# A minibinder against a putative bacteriocin transport accessory protein

The binder covers a patch of loops and helices on a putative bacteriocin transport accessory protein from Facklamia. The patch presents a neighbouring proline and tyrosine, a stretch of accessible loop backbone, and polar side chains that include several arginines.

Target sequence: MNVNDFNEAVQHFNRIDSQEAKQLIEAREGNLVFVGRETCPYCRLFVGKLAEAAVTADLTVNFLHSQDSQDLKGTQAFRDQYELKTVPSLVFSDQNRIATVSDSAMTVEEIIAFARS

Starting minibinder, 65 residues: NSHGAARRIDLAGLTTVDAMFEAYQAVAPYLTKAERREVEFHFKSDGTSEEPRQVLAKHIRKLRQ

Predicted structure:
């Protein structure tokens, strides 16, 4: 899994900034946020499984780049609020819960289960 | 073995994240669980590329002894 494979996979995701990530999670409407970057080998291993999960379960993946130079402070604030010390990370929120996980070894089935309402 | 795997790694050649990750994968079976978590954190955090190089080089040198 290389940088180009990561970039191709995220073209199918909804690219967002940190203010959008905050609003999506606070809305508690079953939104899924992925935090990652192409320069992390664990993110490259994860992103293919995330893309497959999205197709299989018809998920919208909202992608926050972890090192966007135009949004570093806001992205760090979002990550601090949800304790996302490493990438890749997922954040999910609905009426019942806000959940986080940072585990590049998740299977497609585990990703789908994490993102369920 | 751990000694031979560590000796085959050119520390001066660890100049990219991908080279460092490949070297890590070669020596990972000889590290403790705690040592693997330490190295892996530096690949997963938003730190500089120098941090995984420094931590990895420390463990490679130890395995060469």

All structures and outcomes here are computed predictions, and none has been checked by experiment. Each round makes one or more substitutions in the working design, meaning the best binder so far, and is judged against it.

## The surface around target P41, Y42 and R44

Q: Binder K44, in helix 3, rests against target Y42 and T86 and shares a backbone-to-backbone hydrogen bond with V87. What does K44A do?

A: The modelled interaction gets much weaker, and no reliable pose emerges, so K44 stays. Alanine can still make backbone hydrogen bonds, which suggests that the packing of lysine's long side chain is what is missed.

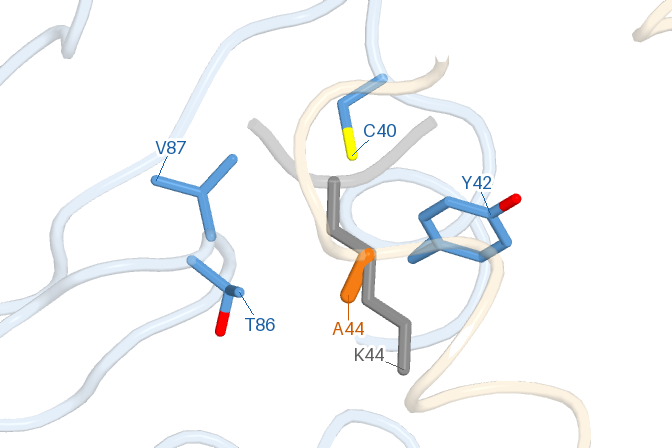
K44A is shown near target C40, Y42, T86 and V87, with the old side chain gray, the new one orange and target residues blue. Here and below, any dashes link polar atoms that lie close in one sampled model; the description keeps to bonds found in a majority of the models.

Q: Binder F21, in helix 2, lies against target P41 and Y42, while binder E40, in helix 3, also touches Y42. How does F21H/E40D fare?

A: The pair is predicted to diminish binding sharply and is dropped. The binder's placement becomes uncertain. A more polar ring and a shorter acid could each cover Y42 less well, but this round cannot separate them.

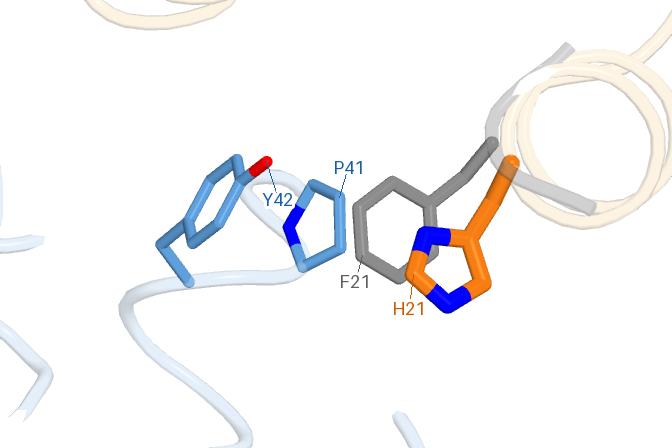
F21H is overlaid on the earlier design's pose beside target P41 and Y42.

Q: What happens when E40R alone reverses the charge of the glutamate touching target Y42?

A: The modelled interaction becomes far weaker, and E40 is kept. There is no dependable pose to inspect, though a long cation may be a poor match for a patch already rich in arginine.

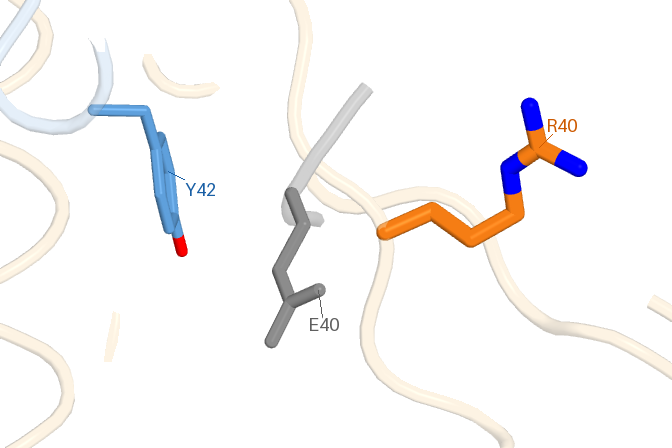
E40R is superimposed on the earlier design's pose next to target Y42.

Q: F21W enlarges the ring that covers target P41 and Y42. What is the effect?

A: Tryptophan is predicted to diminish binding and is not adopted. Its contacts cannot be assigned with confidence. Since it is still aromatic, ring size or shape probably matters here.

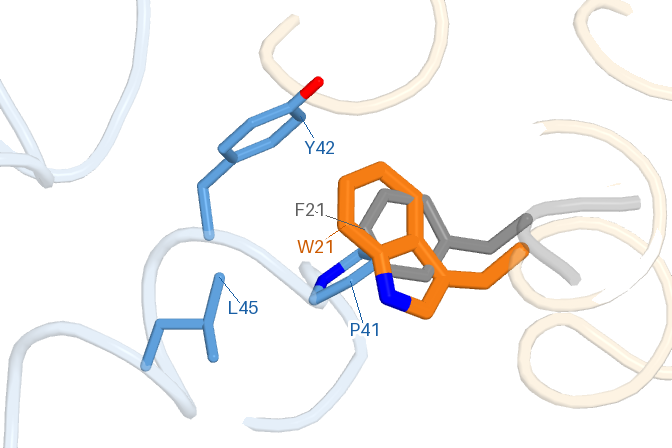
F21W appears with target P41, Y42 and L45.

Q: Binder D18, in helix 2, forms a salt bridge with target R44. What follows from D18E?

A: The modelled interaction gets weaker, so D18 remains. The variant has no well-defined pose. With charge unchanged, the extra methylene may misplace the carboxylate or give it too much freedom.

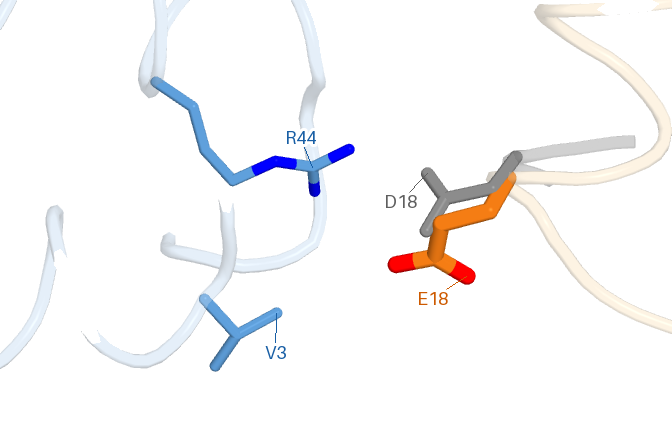
D18E is drawn alongside target V3 and R44.

Q: How does the design respond to F21R, which puts a charged side chain where phenylalanine meets target P41 and Y42?

A: Predicted binding diminishes greatly, and the binder cannot be placed reliably, so F21 stays. Taken with the histidine and tryptophan variants, this suggests that the proline and tyrosine prefer a nonpolar ring of moderate size.

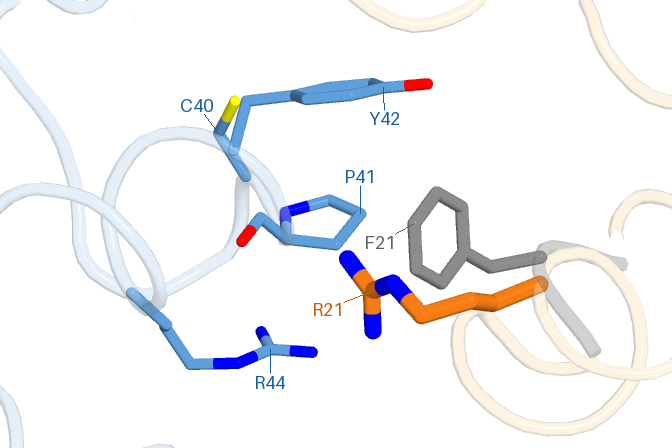
F21R is laid over the earlier design's pose near target C40, P41, Y42 and R44.

Q: K44N puts a short amide in place of the lysine that lies along target Y42 and T86 and bonds to the V87 backbone. What results?

A: The modelled interaction gets much weaker, with no trustworthy pose, and the starting sequence remains the working design. Like alanine, asparagine lacks both lysine's reach and its charge, and either loss could be responsible.

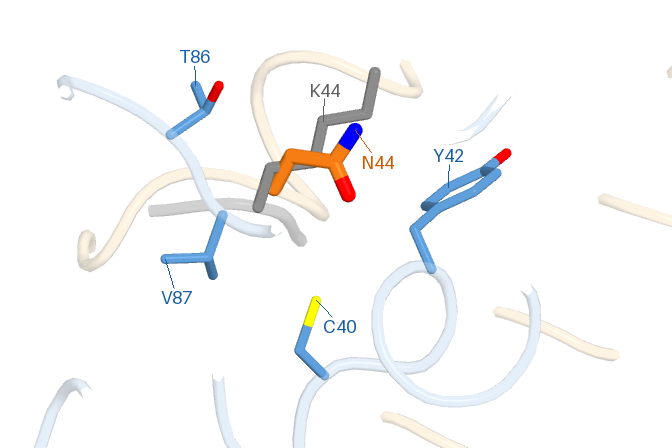
K44N is shown among target C40, Y42, T86 and V87.

## The binder loop facing target R37, and its flanking helices

Q: Binder D46, in a loop, forms salt bridges with target R37 and R79, hydrogen-bonds to S66 and touches Q67. What does D46E do?

A: It is predicted to boost binding, and E46 enters the working design. Glutamate keeps those contacts, adds a hydrogen bond to target Q67 and settles against R79. Its greater reach probably lets it engage this polar cluster more fully. The same exchange is unfavorable at binder position 18, so the preferred length of an acid depends on its site.

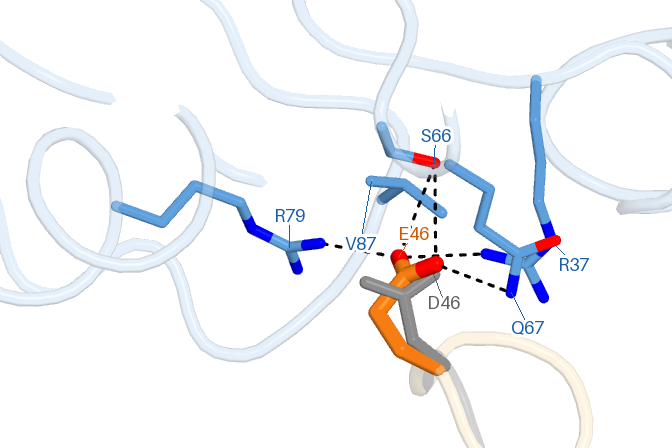
D46E appears with target R37, S66, Q67, R79 and V87.

Q: Binder E40 contacts target Y42, and binder S45, in the loop, makes a backbone hydrogen bond to target R37. How does E40Y/S45E fare?

A: The modelled interaction gets far weaker, and neither substitution is kept. The pose is too uncertain to interpret. Tyrosine might crowd target Y42, or another acid beside binder E46 might disturb the loop, but neither can be singled out.

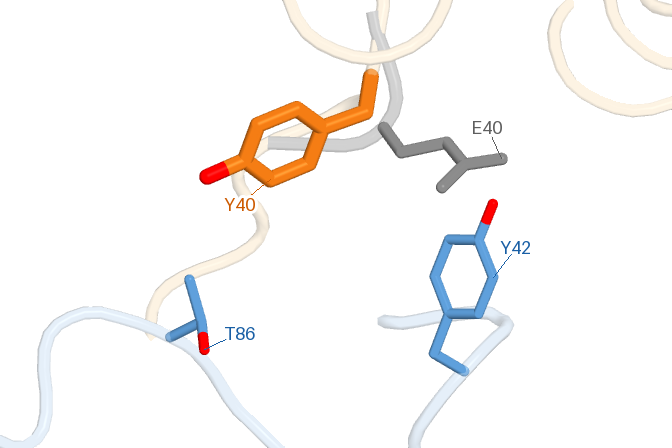
E40Y is overlaid on the earlier design's pose near target Y42 and T86.

Q: Binder S49, in helix 4, has no consistent contact with the target. What comes of S49L?

A: The modelled interaction gets stronger, and L49 is carried forward with E46. Leucine makes no lasting target contact either, so the contacts do not explain the gain. It favors helices more than serine does and may steady the binder's fold.

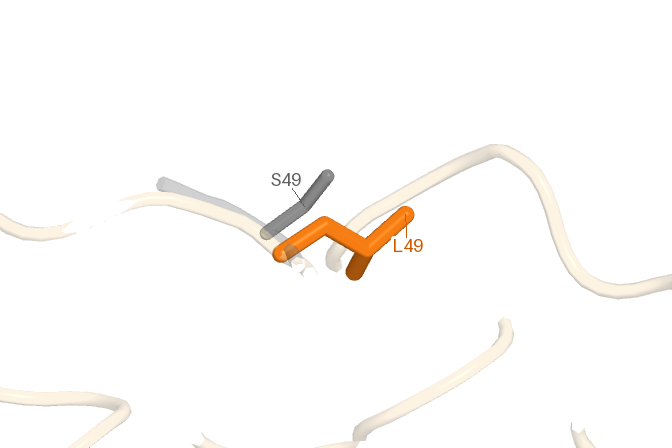
S49L is shown with no target residue close enough to draw.

Q: Binder E46 now pairs with target R37 and R79, hydrogen-bonds to S66 and Q67, and leans on R79. With L49 present, what does E46D do?

A: Returning to aspartate is predicted to diminish binding, so E46 stays. The salt bridges survive, but the hydrogen bonds and packing are lost. This supports the idea that the site rewards reach as well as negative charge.

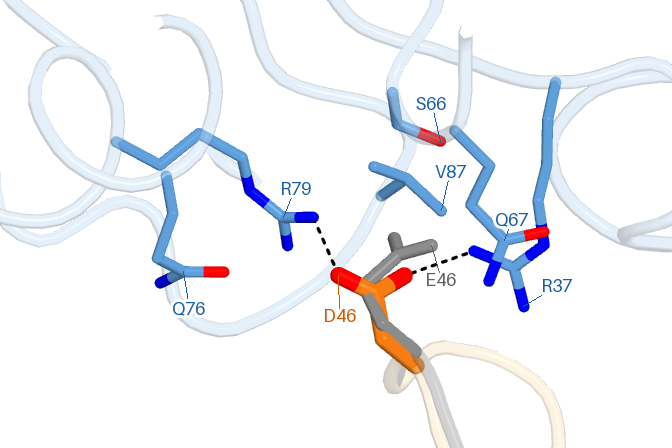
E46D is drawn with target R37, S66, Q67, Q76, R79 and V87.

## Side chains near target Y42, T86 and R37

Q: Binder Y24, in helix 2, only grazes target Y42, while binder F41, in helix 3, sits against target T86. What is the effect of Y24F/F41Y?

A: The modelled interaction stays about the same, and the working design is unchanged. Each new ring keeps its predecessor's contact, suggesting that neither hydroxyl matters much, although opposing effects could cancel.

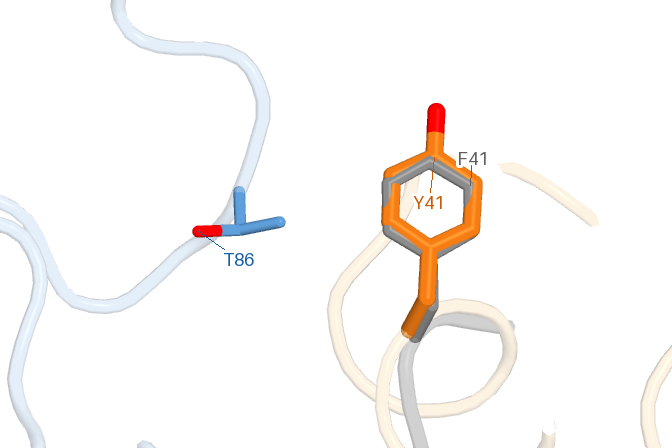
F41Y appears beside target T86.

Q: S45R places a long cation at the loop position whose backbone bonds to target R37. What happens?

A: Predicted binding hardly shifts, and S45 is retained. Arginine makes the same backbone hydrogen bond, which plausibly explains why such a different side chain is tolerated.

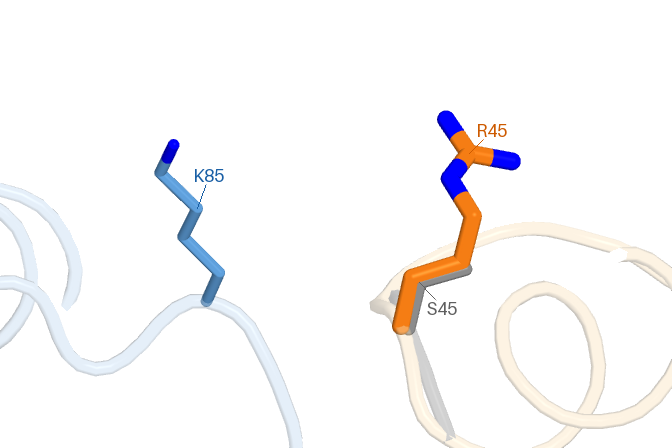
S45R is shown near target K85.

Q: Binder F41 rests on target T86, and binder F43, also in helix 3, lies against target Y42 and makes a backbone hydrogen bond to R37. How does F41A/F43L fare?

A: The modelled interaction gets much weaker, and the pair is discarded. A41 scarcely reaches T86, while L43 still meets Y42 but loses the bond to R37. Binder S45 also loses its bond to R37, and binder E46 gives up its Q67 hydrogen bond and R79 packing. New contacts, from binder F21 to target L45 and from E46 to target V87, do not compensate. Such scattered changes suggest that one or both rings help seat the helix and loop.

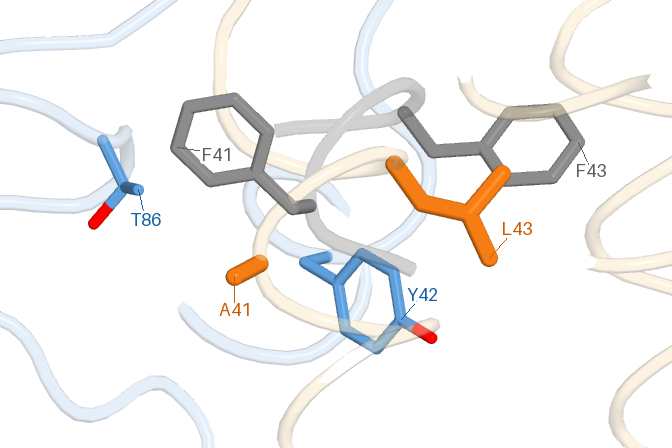
F41A/F43L is drawn with target Y42 and T86.

Q: What does F41Y do by itself, adding a hydroxyl to the ring against target T86?

A: It leaves the modelled interaction essentially unchanged, so F41 stays. Tyrosine lies against T86 too, and the shared ring probably supplies the contact.

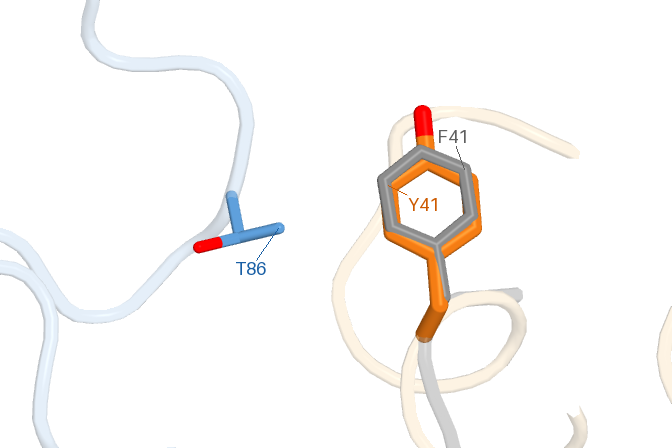
F41Y is shown next to target T86.

Q: And Y24F by itself, which removes the hydroxyl from the ring that brushes target Y42?

A: Predicted binding holds about level, and the substitution is not taken up in this round. Phenylalanine touches Y42 just as lightly, so the hydroxyl appears to contribute little.

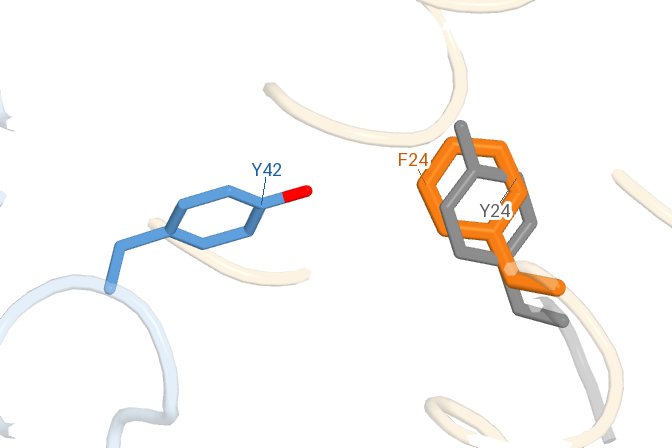
Y24F appears beside target Y42.

## Binder helices 2 and 4

Q: Binder V17, in helix 2, nestles against target P41. What follows from V17A?

A: The modelled interaction gets weaker, and V17 is kept. Alanine loses the P41 contact and only skims target T39. Valine's branched side chain probably fills space beside the proline that a methyl group cannot.

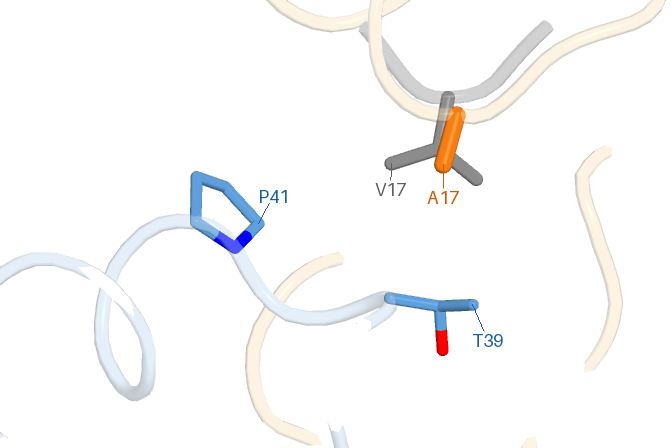
V17A is drawn with target T39 and P41.

Q: Binder Y24 lightly touches target Y42, and binder P52, in helix 4, has no persistent target contact. What does Y24F/P52L do?

A: The pair is predicted to boost binding, and both substitutions join the working design. F24 still only brushes Y42, and L52 makes no regular target contact. Elsewhere, binder F43 gains packing against target P41, while binder E40 loses its contact with Y42. Because Y24F alone changes little, the gain likely depends on P52L, by itself or together with F24. Replacing proline may let helix 4 settle differently, though the contacts do not establish this.

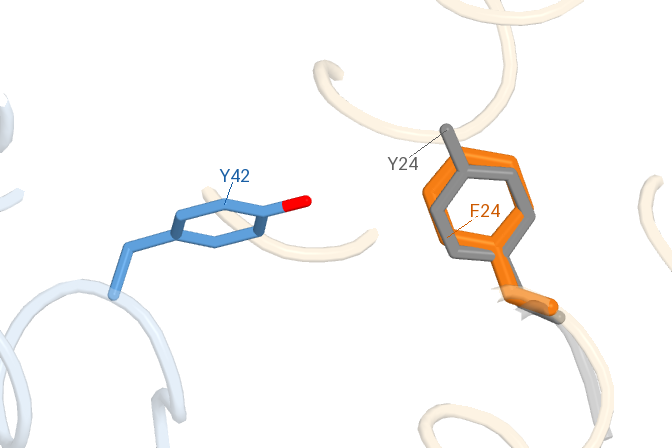
Y24F is shown close to target Y42.

## The whole interface

The best design overall carries Y24F/D46E/S49L/P52L. Its modelled interaction is far stronger than that of the starting design, and its interface is predicted with confidence.

Final sequence: NSHGAARRIDLAGLTTVDAMFEAFQAVAPYLTKAERREVEFHFKSEGTLEELRQVLAKHIRKLRQ

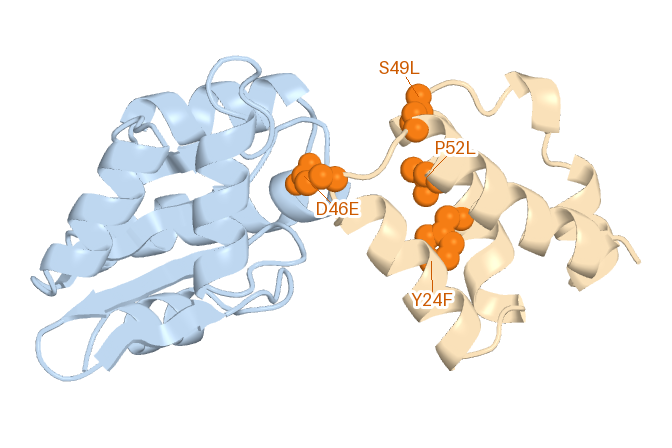
The final complex shows the target in pale blue and the binder in pale orange, with side chains that differ from the start as orange spheres.

Around target P41 and Y42, the predictions favor closely fitted nonpolar side chains, with valine at binder position 17 and phenylalanine at 21. They favor lysine at 44, lying along target Y42 and T86 while its backbone bonds to V87. Aromatic rings are best kept at 41 and 43, although their separate contributions are unresolved, and 41 accepts either phenylalanine or tyrosine.

At the target's arginines, the predictions favor acids matched in length to each site: aspartate at binder position 18 for R44, and glutamate at 46 for R37 and R79, along with S66 and Q67. Position 45 bonds through its backbone and accepts serine or arginine, while 24 accepts tyrosine or phenylalanine. Leucines at 49 and 52, the latter tried only with F24, are favored despite lacking steady target contacts.

The changes to avoid, according to the predictions, are shrinking binder residue 17 or 44, putting tryptophan or arginine at 21, reversing the charge at 40, lengthening the acid at 18, shortening the one at 46, and removing the rings at 41 and 43 together.